The starting design is a 69-residue minibinder that lays a short strand alongside a strand of its target and rests a helix against the target's helices. The target is an Asp23/Gls24 family envelope stress response protein from Bacillota, possibly a single domain of it.

Target: MVGFSNENGNISYSEEVLAKIVGLSTMECYGVVGMVSRNASDGLWELMGIENLSKGVKIQLTDEHRLQIELFIMVEYGTKISVISNNIIQKVRYSVENYTGLKVSSITVNVQAVRV

Starting binder: DKKDIVIDEKFVDKFYEKLAKKFGPSAKDVEKEVLKEARELGKDLDPKAAEFVIVLAEIFIFEAKRANQ

Predicted starting complex, target first:
């Protein structure tokens, strides 16, 4: 659980919910096909369905007020990976900091697959 | 008195059930009404939690649009 306290009490987010929301926000960015995770059966990167988007997102709390985020994505063929990565970083940082009140110390975008 | 809010998978599931009962497959066609309902459902929450509920509603609408692709 991650979160913050204010005059109204404590607000906590499960890391699973936060990871799912991050994954959905990432998919809103142009050029992103979806979140991916390694398939346990064959070791290949698998496109995650809506119920499993969190598996393409890793969130670590480095202290009570800072988050490290890793994203694993599939992108469309012919897109500029550096541009897509910057857009994702800006959107996810802004959104997560607004939702949770926590600071994001790093966001790593791993492009693991390309849809042709 | 202060009120603790836990936003976990159960919270999200209950929220989506409410939206699905009211709007169902029509959510992509009535986006303003879905967002209005989300604001009502979140009106008594801490402002940060209420904002998060709006995001959940936006994602609900996004998924409804994506299901047609």

Binder K3, I5 and I7 form backbone hydrogen bonds along target N8 to S14. From the binder's third helix, F52, V55, L56 and I59 cover a largely hydrophobic patch that includes target V17, I21, L24 and Y99.

All structures and binding effects here are computed, not measured. Each mutant is made from, and compared with, the best design so far, called the reference.

## Mutant 1: I5S

Binder I5 pairs its backbone with target N10 and S12. How would you characterise the impact of I5S on the bound state?

Prediction: The bound state is destabilised.

No reliable pose emerges. Serine can make the same backbone bonds, but probably supports a strand less well than branched, hydrophobic isoleucine.

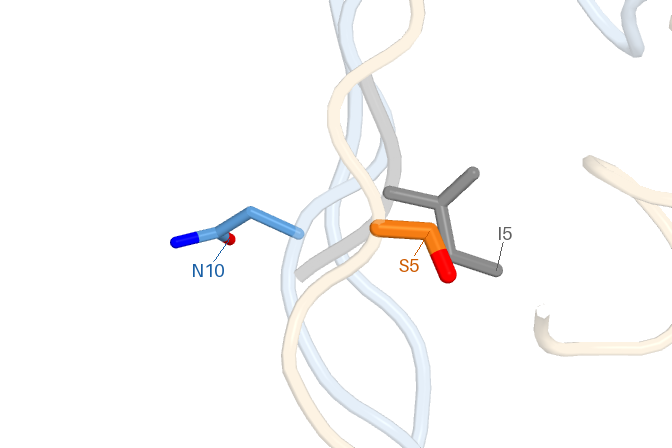
I5S beside target N10, with the old side chain in gray, the new one in orange and target residues in blue. In every panel, a dashed line is a polar contact in that particular model; the text counts only contacts that most of the models share.

## Mutant 2: E9Q

Binder E9, in the first helix, lies against target E16, another negative charge. What does E9Q do to the strength of the complex?

Prediction: Nothing notable.

Q9 only grazes target S14, E16 and V17. Relief from repulsion may be offset by looser contact. The reference keeps E9.

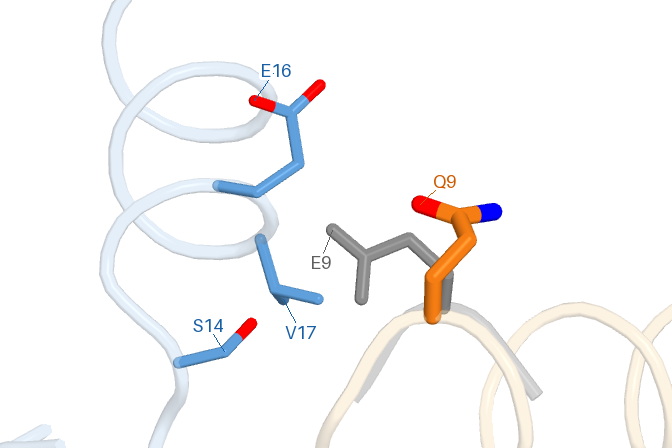
E9Q with target S14, E16 and V17.

## Mutant 3: D4Q+D8Y

On the binder's strand, D4 hydrogen-bonds to target N10, while loop residue D8 brushes target S14 and V17. Does D4Q+D8Y enhance binding?

Prediction: No, it reduces binding.

The binder's placement becomes uncertain. Longer glutamine might fit N10 poorly, or bulky tyrosine might disturb the loop.

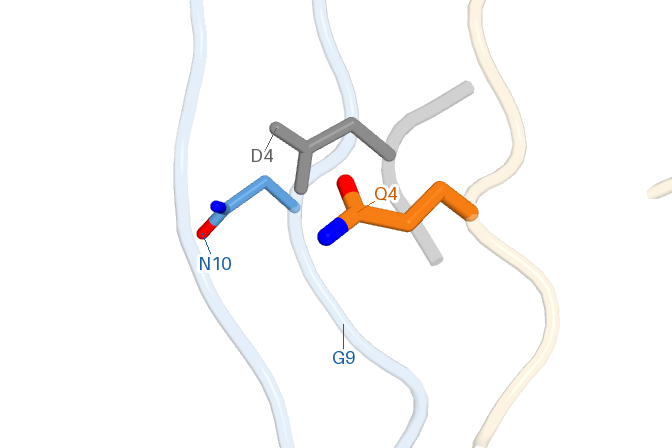
D4Q with target G9 and N10.

## Mutant 4: K2Q+D8Y

Binder K2 rests on the target loop of E7, N8 and G9, and D8 lightly meets target S14 and V17. Does K2Q+D8Y bind less well than the reference?

Prediction: Yes, less well.

Again there is no dependable pose. Suspicion falls on the shared D8Y, although it is never tested alone.

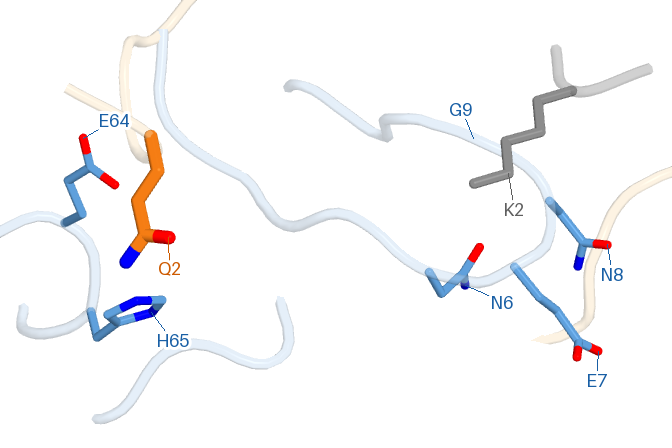
K2Q overlaid on the reference pose, with target N6 to G9, E64 and H65.

## Mutant 5: V55A

Binder V55, in the third helix, leans on target Y99. How does V55A affect the bound state?

Prediction: The bound state is stabilised.

A55 still contacts Y99. Alanine suits helices better than valine, and its small size may let the surfaces settle together. This mutant becomes the reference.

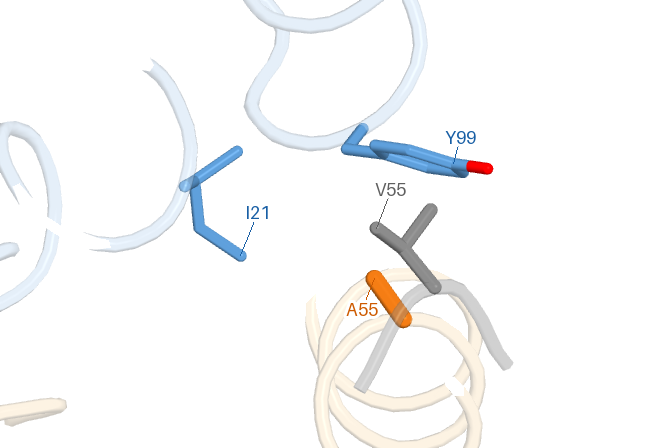
V55A with target I21 and Y99.

## Mutant 6: I7Y+A55V

Binder I7 pairs with the backbone of target S12 and S14 and touches Y13, while A55 meets target Y99. What does I7Y+A55V do to the strength of the complex?

Prediction: Weakens it greatly.

No clear pose is found. Restoring valine undoes the previous gain, but the size of the drop suggests that tyrosine also fits badly at position 7.

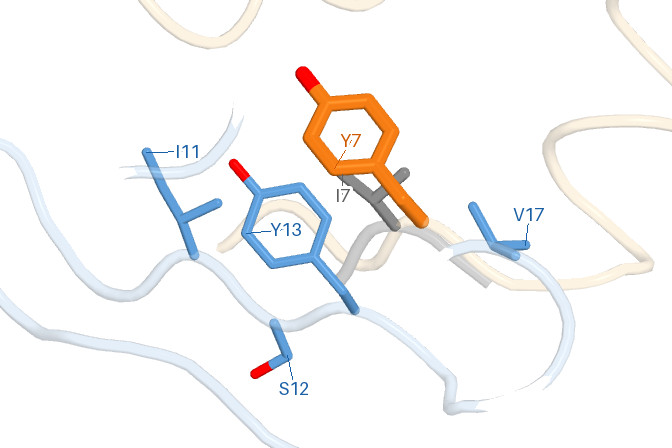
I7Y with target I11, S12, Y13 and V17.

## Mutant 7: D46H+E63R

Binder loop residue D46 hydrogen-bonds to target N6 and N8 and touches I11. E63, in the third helix, contacts target I50. Does D46H+E63R enhance binding?

Prediction: Yes, it enhances binding.

H46 keeps the bond to N6, adds one to the backbone of target G9, and lies against N8 and I11. R63 skims target I50 and E51. A snugger loop or a positive charge near E51 could explain the gain. Both changes enter the reference.

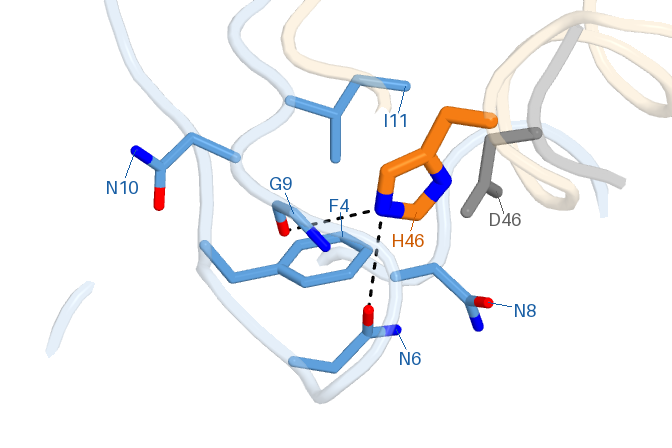
D46H with target F4, N6 and N8 to I11.

## Mutant 8: V12E

Binder V12, in the first helix, touches target V17. Does V12E bind less well than the reference?

Prediction: No, it binds much better.

E12 reaches target K20 and forms a salt bridge, which valine cannot do. That charge pairing is the likely source of the gain, and E12 is carried forward.

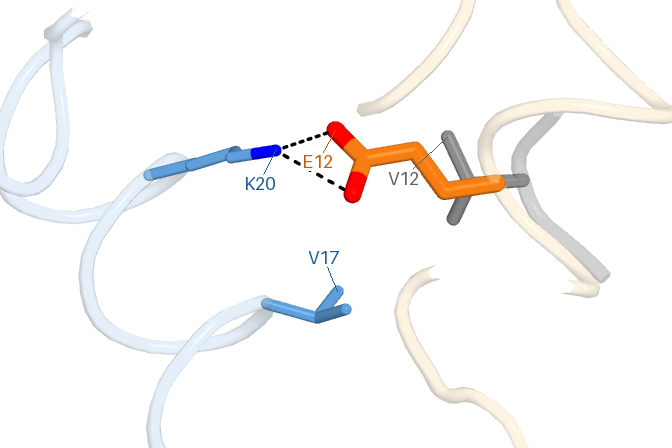
V12E with target V17 and K20.

## Mutant 9: I5P+I54V

Besides pairing with target N10 and S12, binder I5 now touches I11. I54, in the third helix, contacts target Y99. What is the impact of I5P+I54V on the bound state?

Prediction: It is strongly destabilised.

P5 loses the backbone bond to N10, and binder K3 loses its bond to target N8. V54 makes no lasting target contact. Either the frayed strand or the shorter side chain could be responsible.

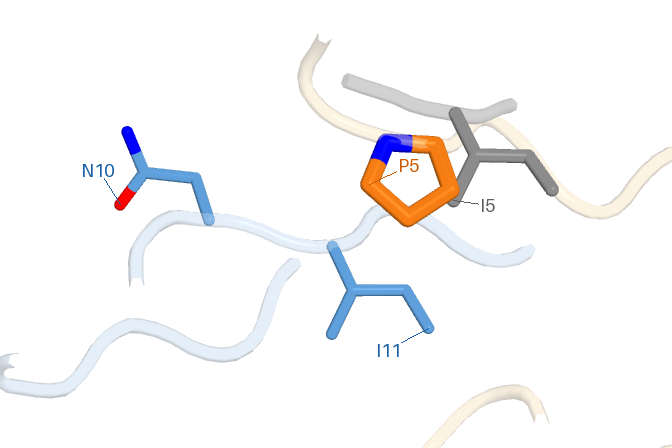
I5P, from the double mutant, with target N10 and I11.

## Mutant 10: I5P

Binder I5, with its links to target N10, I11 and S12, is now changed alone. What does I5P do to the strength of the complex?

Prediction: Weakens it greatly.

The same strand bonds disappear, so proline suffices for a large loss. It has no backbone NH to donate, which probably unzips this end of the pairing.

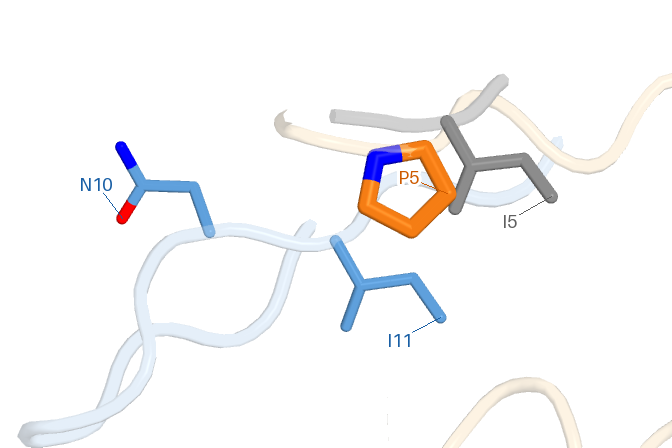
I5P alone, with target N10 and I11.

## Mutant 11: D4N

In the reference, binder D4 touches target N10 and hydrogen-bonds to its backbone. Does D4N enhance binding?

Prediction: No, it reduces binding.

N4 keeps that bond and adds another to N10, and binder K3 also gains a backbone bond to N10. These contacts do not explain the decline.

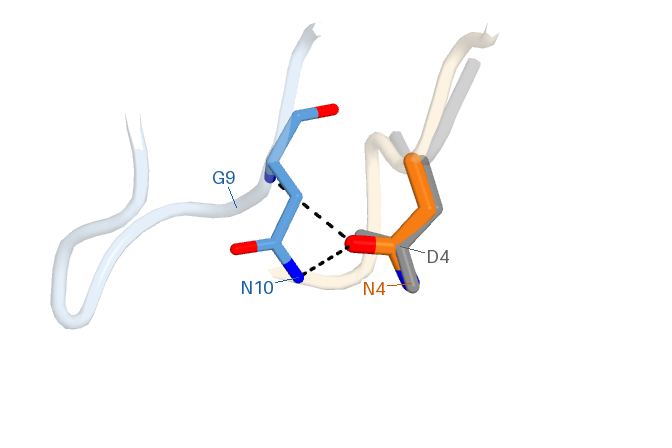
D4N with target G9 and N10.

## Mutant 12: E58K

Binder E58, in the third helix, has only glancing contact with target L24 and Y99. Does E58K bind less well than the reference?

Prediction: Yes, less well.

K58 hydrogen-bonds to Y99, so the contacts leave the loss unexplained. An added hydrogen bond is no guarantee of improvement.

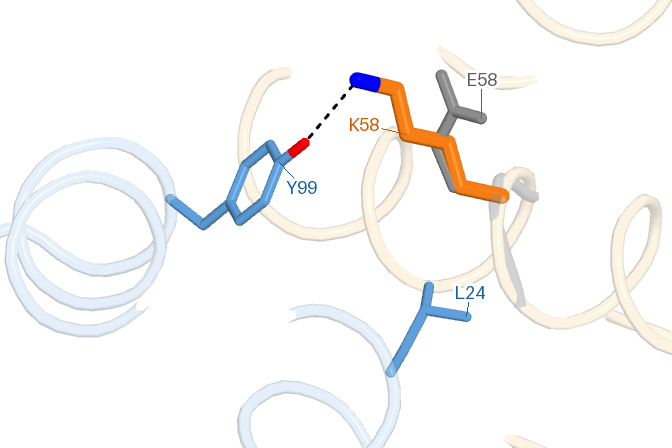
E58K with target L24 and Y99.

## Mutant 13: E12N

Binder E12 holds the salt bridge to target K20. How would you characterise the impact of E12N on the bound state?

Prediction: It is severely destabilised.

The pose can no longer be trusted. Asparagine is shorter and neutral, so, as with valine, the missing charge pair is the likely weakness.

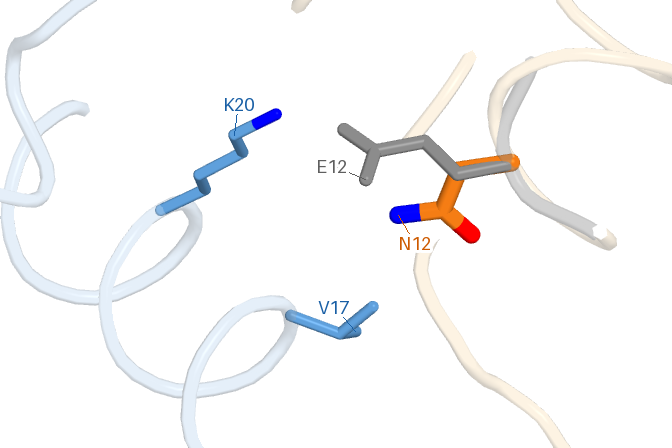
E12N with target V17 and K20.

## Mutant 14: K2S+E12A+A55F

Binder K2 touches target N8 and G9, E12 pairs with target K20, and A55 sits against target I21 and Y99. What does K2S+E12A+A55F do to the strength of the complex?

Prediction: Weakens it greatly.

No convincing pose remains. Alanine cannot form the salt bridge, and phenylalanine may crowd position 55, but their effects cannot be separated from each other or from K2S.

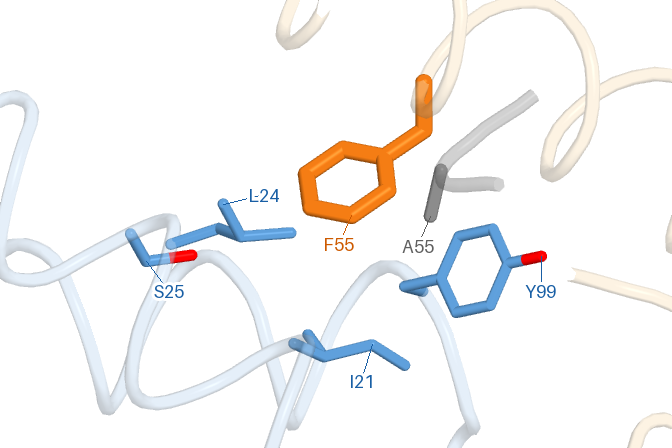
A55F with target I21, L24, S25 and Y99.

## Mutant 15: E51N+I59L

In the binder's third helix, E51 grazes target Y99, and I59 nestles among target K20, I21, L24 and L53. Does E51N+I59L enhance binding?

Prediction: No, it reduces binding.

N51 lies more closely against Y99, while L59 loses L53. Binder I7 and K48 also lose touch with target I11. Poorer packing may be the cost, though neither change is isolated.

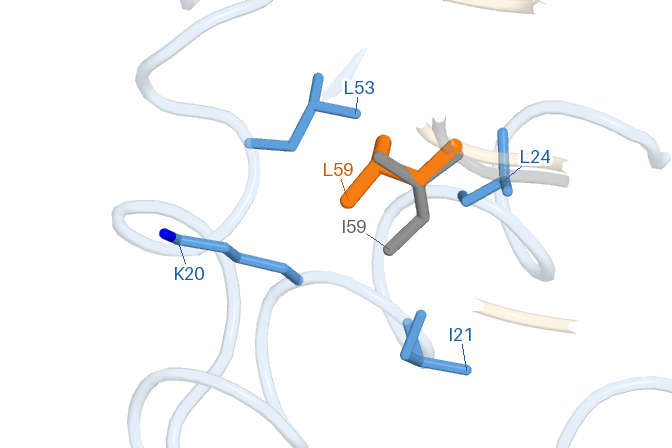
I59L with target K20, I21, L24 and L53.

## Mutant 16: I7N

Binder I7 contacts target I11 and Y13 while pairing with S12 and S14. Does I7N bind less well than the reference?

Prediction: Yes, far less well.

The binder has no well-defined placement. Taken with the tyrosine mutant, this suggests that the site needs a hydrophobic side chain of moderate size.

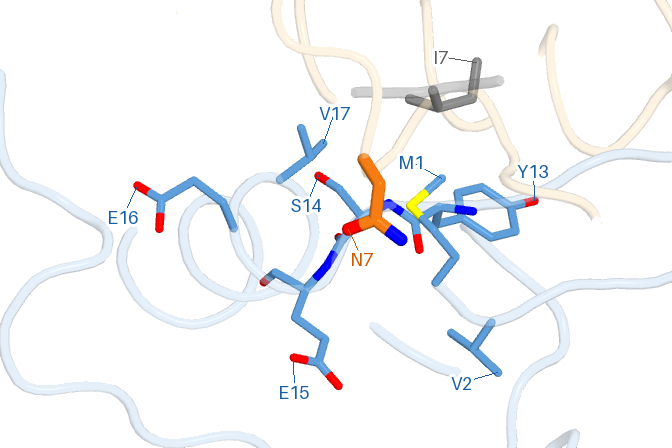
I7N overlaid on the reference pose, with target M1, V2 and Y13 to V17.

## Mutant 17: L56D

In the reference, binder L56, in the third helix, just brushes target V17. How does L56D affect the bound state?

Prediction: It is strongly destabilised.

No trustworthy pose results. So light a contact hardly explains this, but a charge beside the hydrophobic patch may be costly, or aspartate may unsettle the binder's own fold.

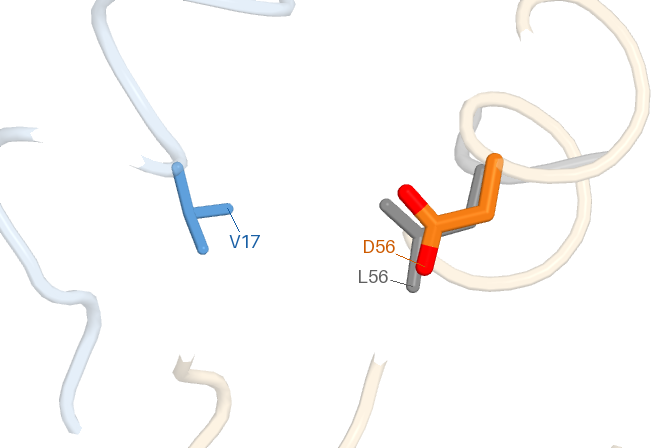
L56D with target V17.

## Mutant 18: D4N+K48A+I59L

Binder D4 bonds to target N10. In the third helix, K48 lies against target F4 and I11, and I59 against target K20, I21, L24 and L53. What does D4N+K48A+I59L do to the strength of the complex?

Prediction: Strengthens it.

N4 and binder K3 gain bonds to N10, while L59 retains only L24. A48 still meets F4 and I11, and binder H46 now reaches F4 too. Since D4N lost alone and I59L lost in a pair, removing lysine from this hydrophobic spot is a plausible explanation, but the changes may work only together. All three are kept.

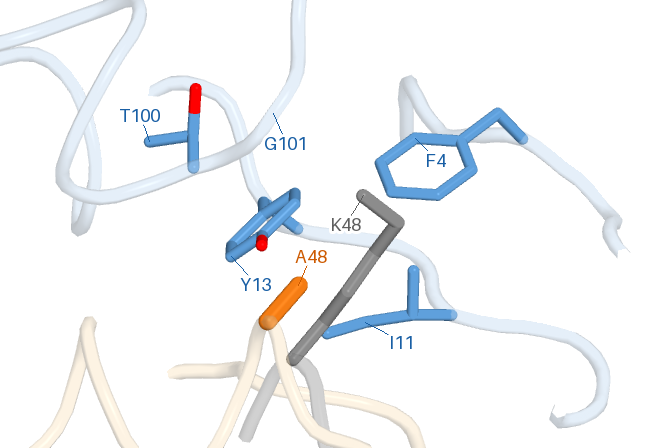
K48A with target F4, I11, Y13, T100 and G101.

## What the target wants

The best design is mutant 18, which carries D4N+V12E+D46H+K48A+V55A+I59L+E63R and is predicted to bind far better than the start.

Final binder: DKKNIVIDEKFEDKFYEKLAKKFGPSAKDVEKEVLKEARELGKDLHPAAAEFVIALAELFIFRAKRANQ

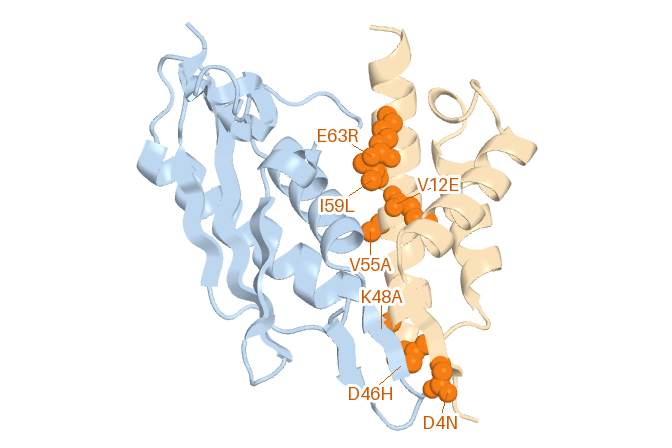
The final complex, with the target in pale blue, the binder in pale orange and the changed side chains as orange spheres.

The predictions favor an unbroken binder strand paired with target N8 to S14, with isoleucine at positions 5 and 7. They also favor glutamate at 12, reaching target K20, and small alanine at 55, against target I21 and Y99. Nearby, binder F52, never varied, covers much of the hydrophobic patch, and leucine is preferred to aspartate at 56.

Binder H46 and A48 by target F4 and I11, N4 by target N10, L59 by target L24, and R63, finally salt-bridged to target E51, are supported only in combination.

The predictions argue against proline or small polar side chains at binder positions 5 or 7 where tried, a neutral residue at 12, lysine at 58 and, less certainly, bulky rings at 7, 8 or 55.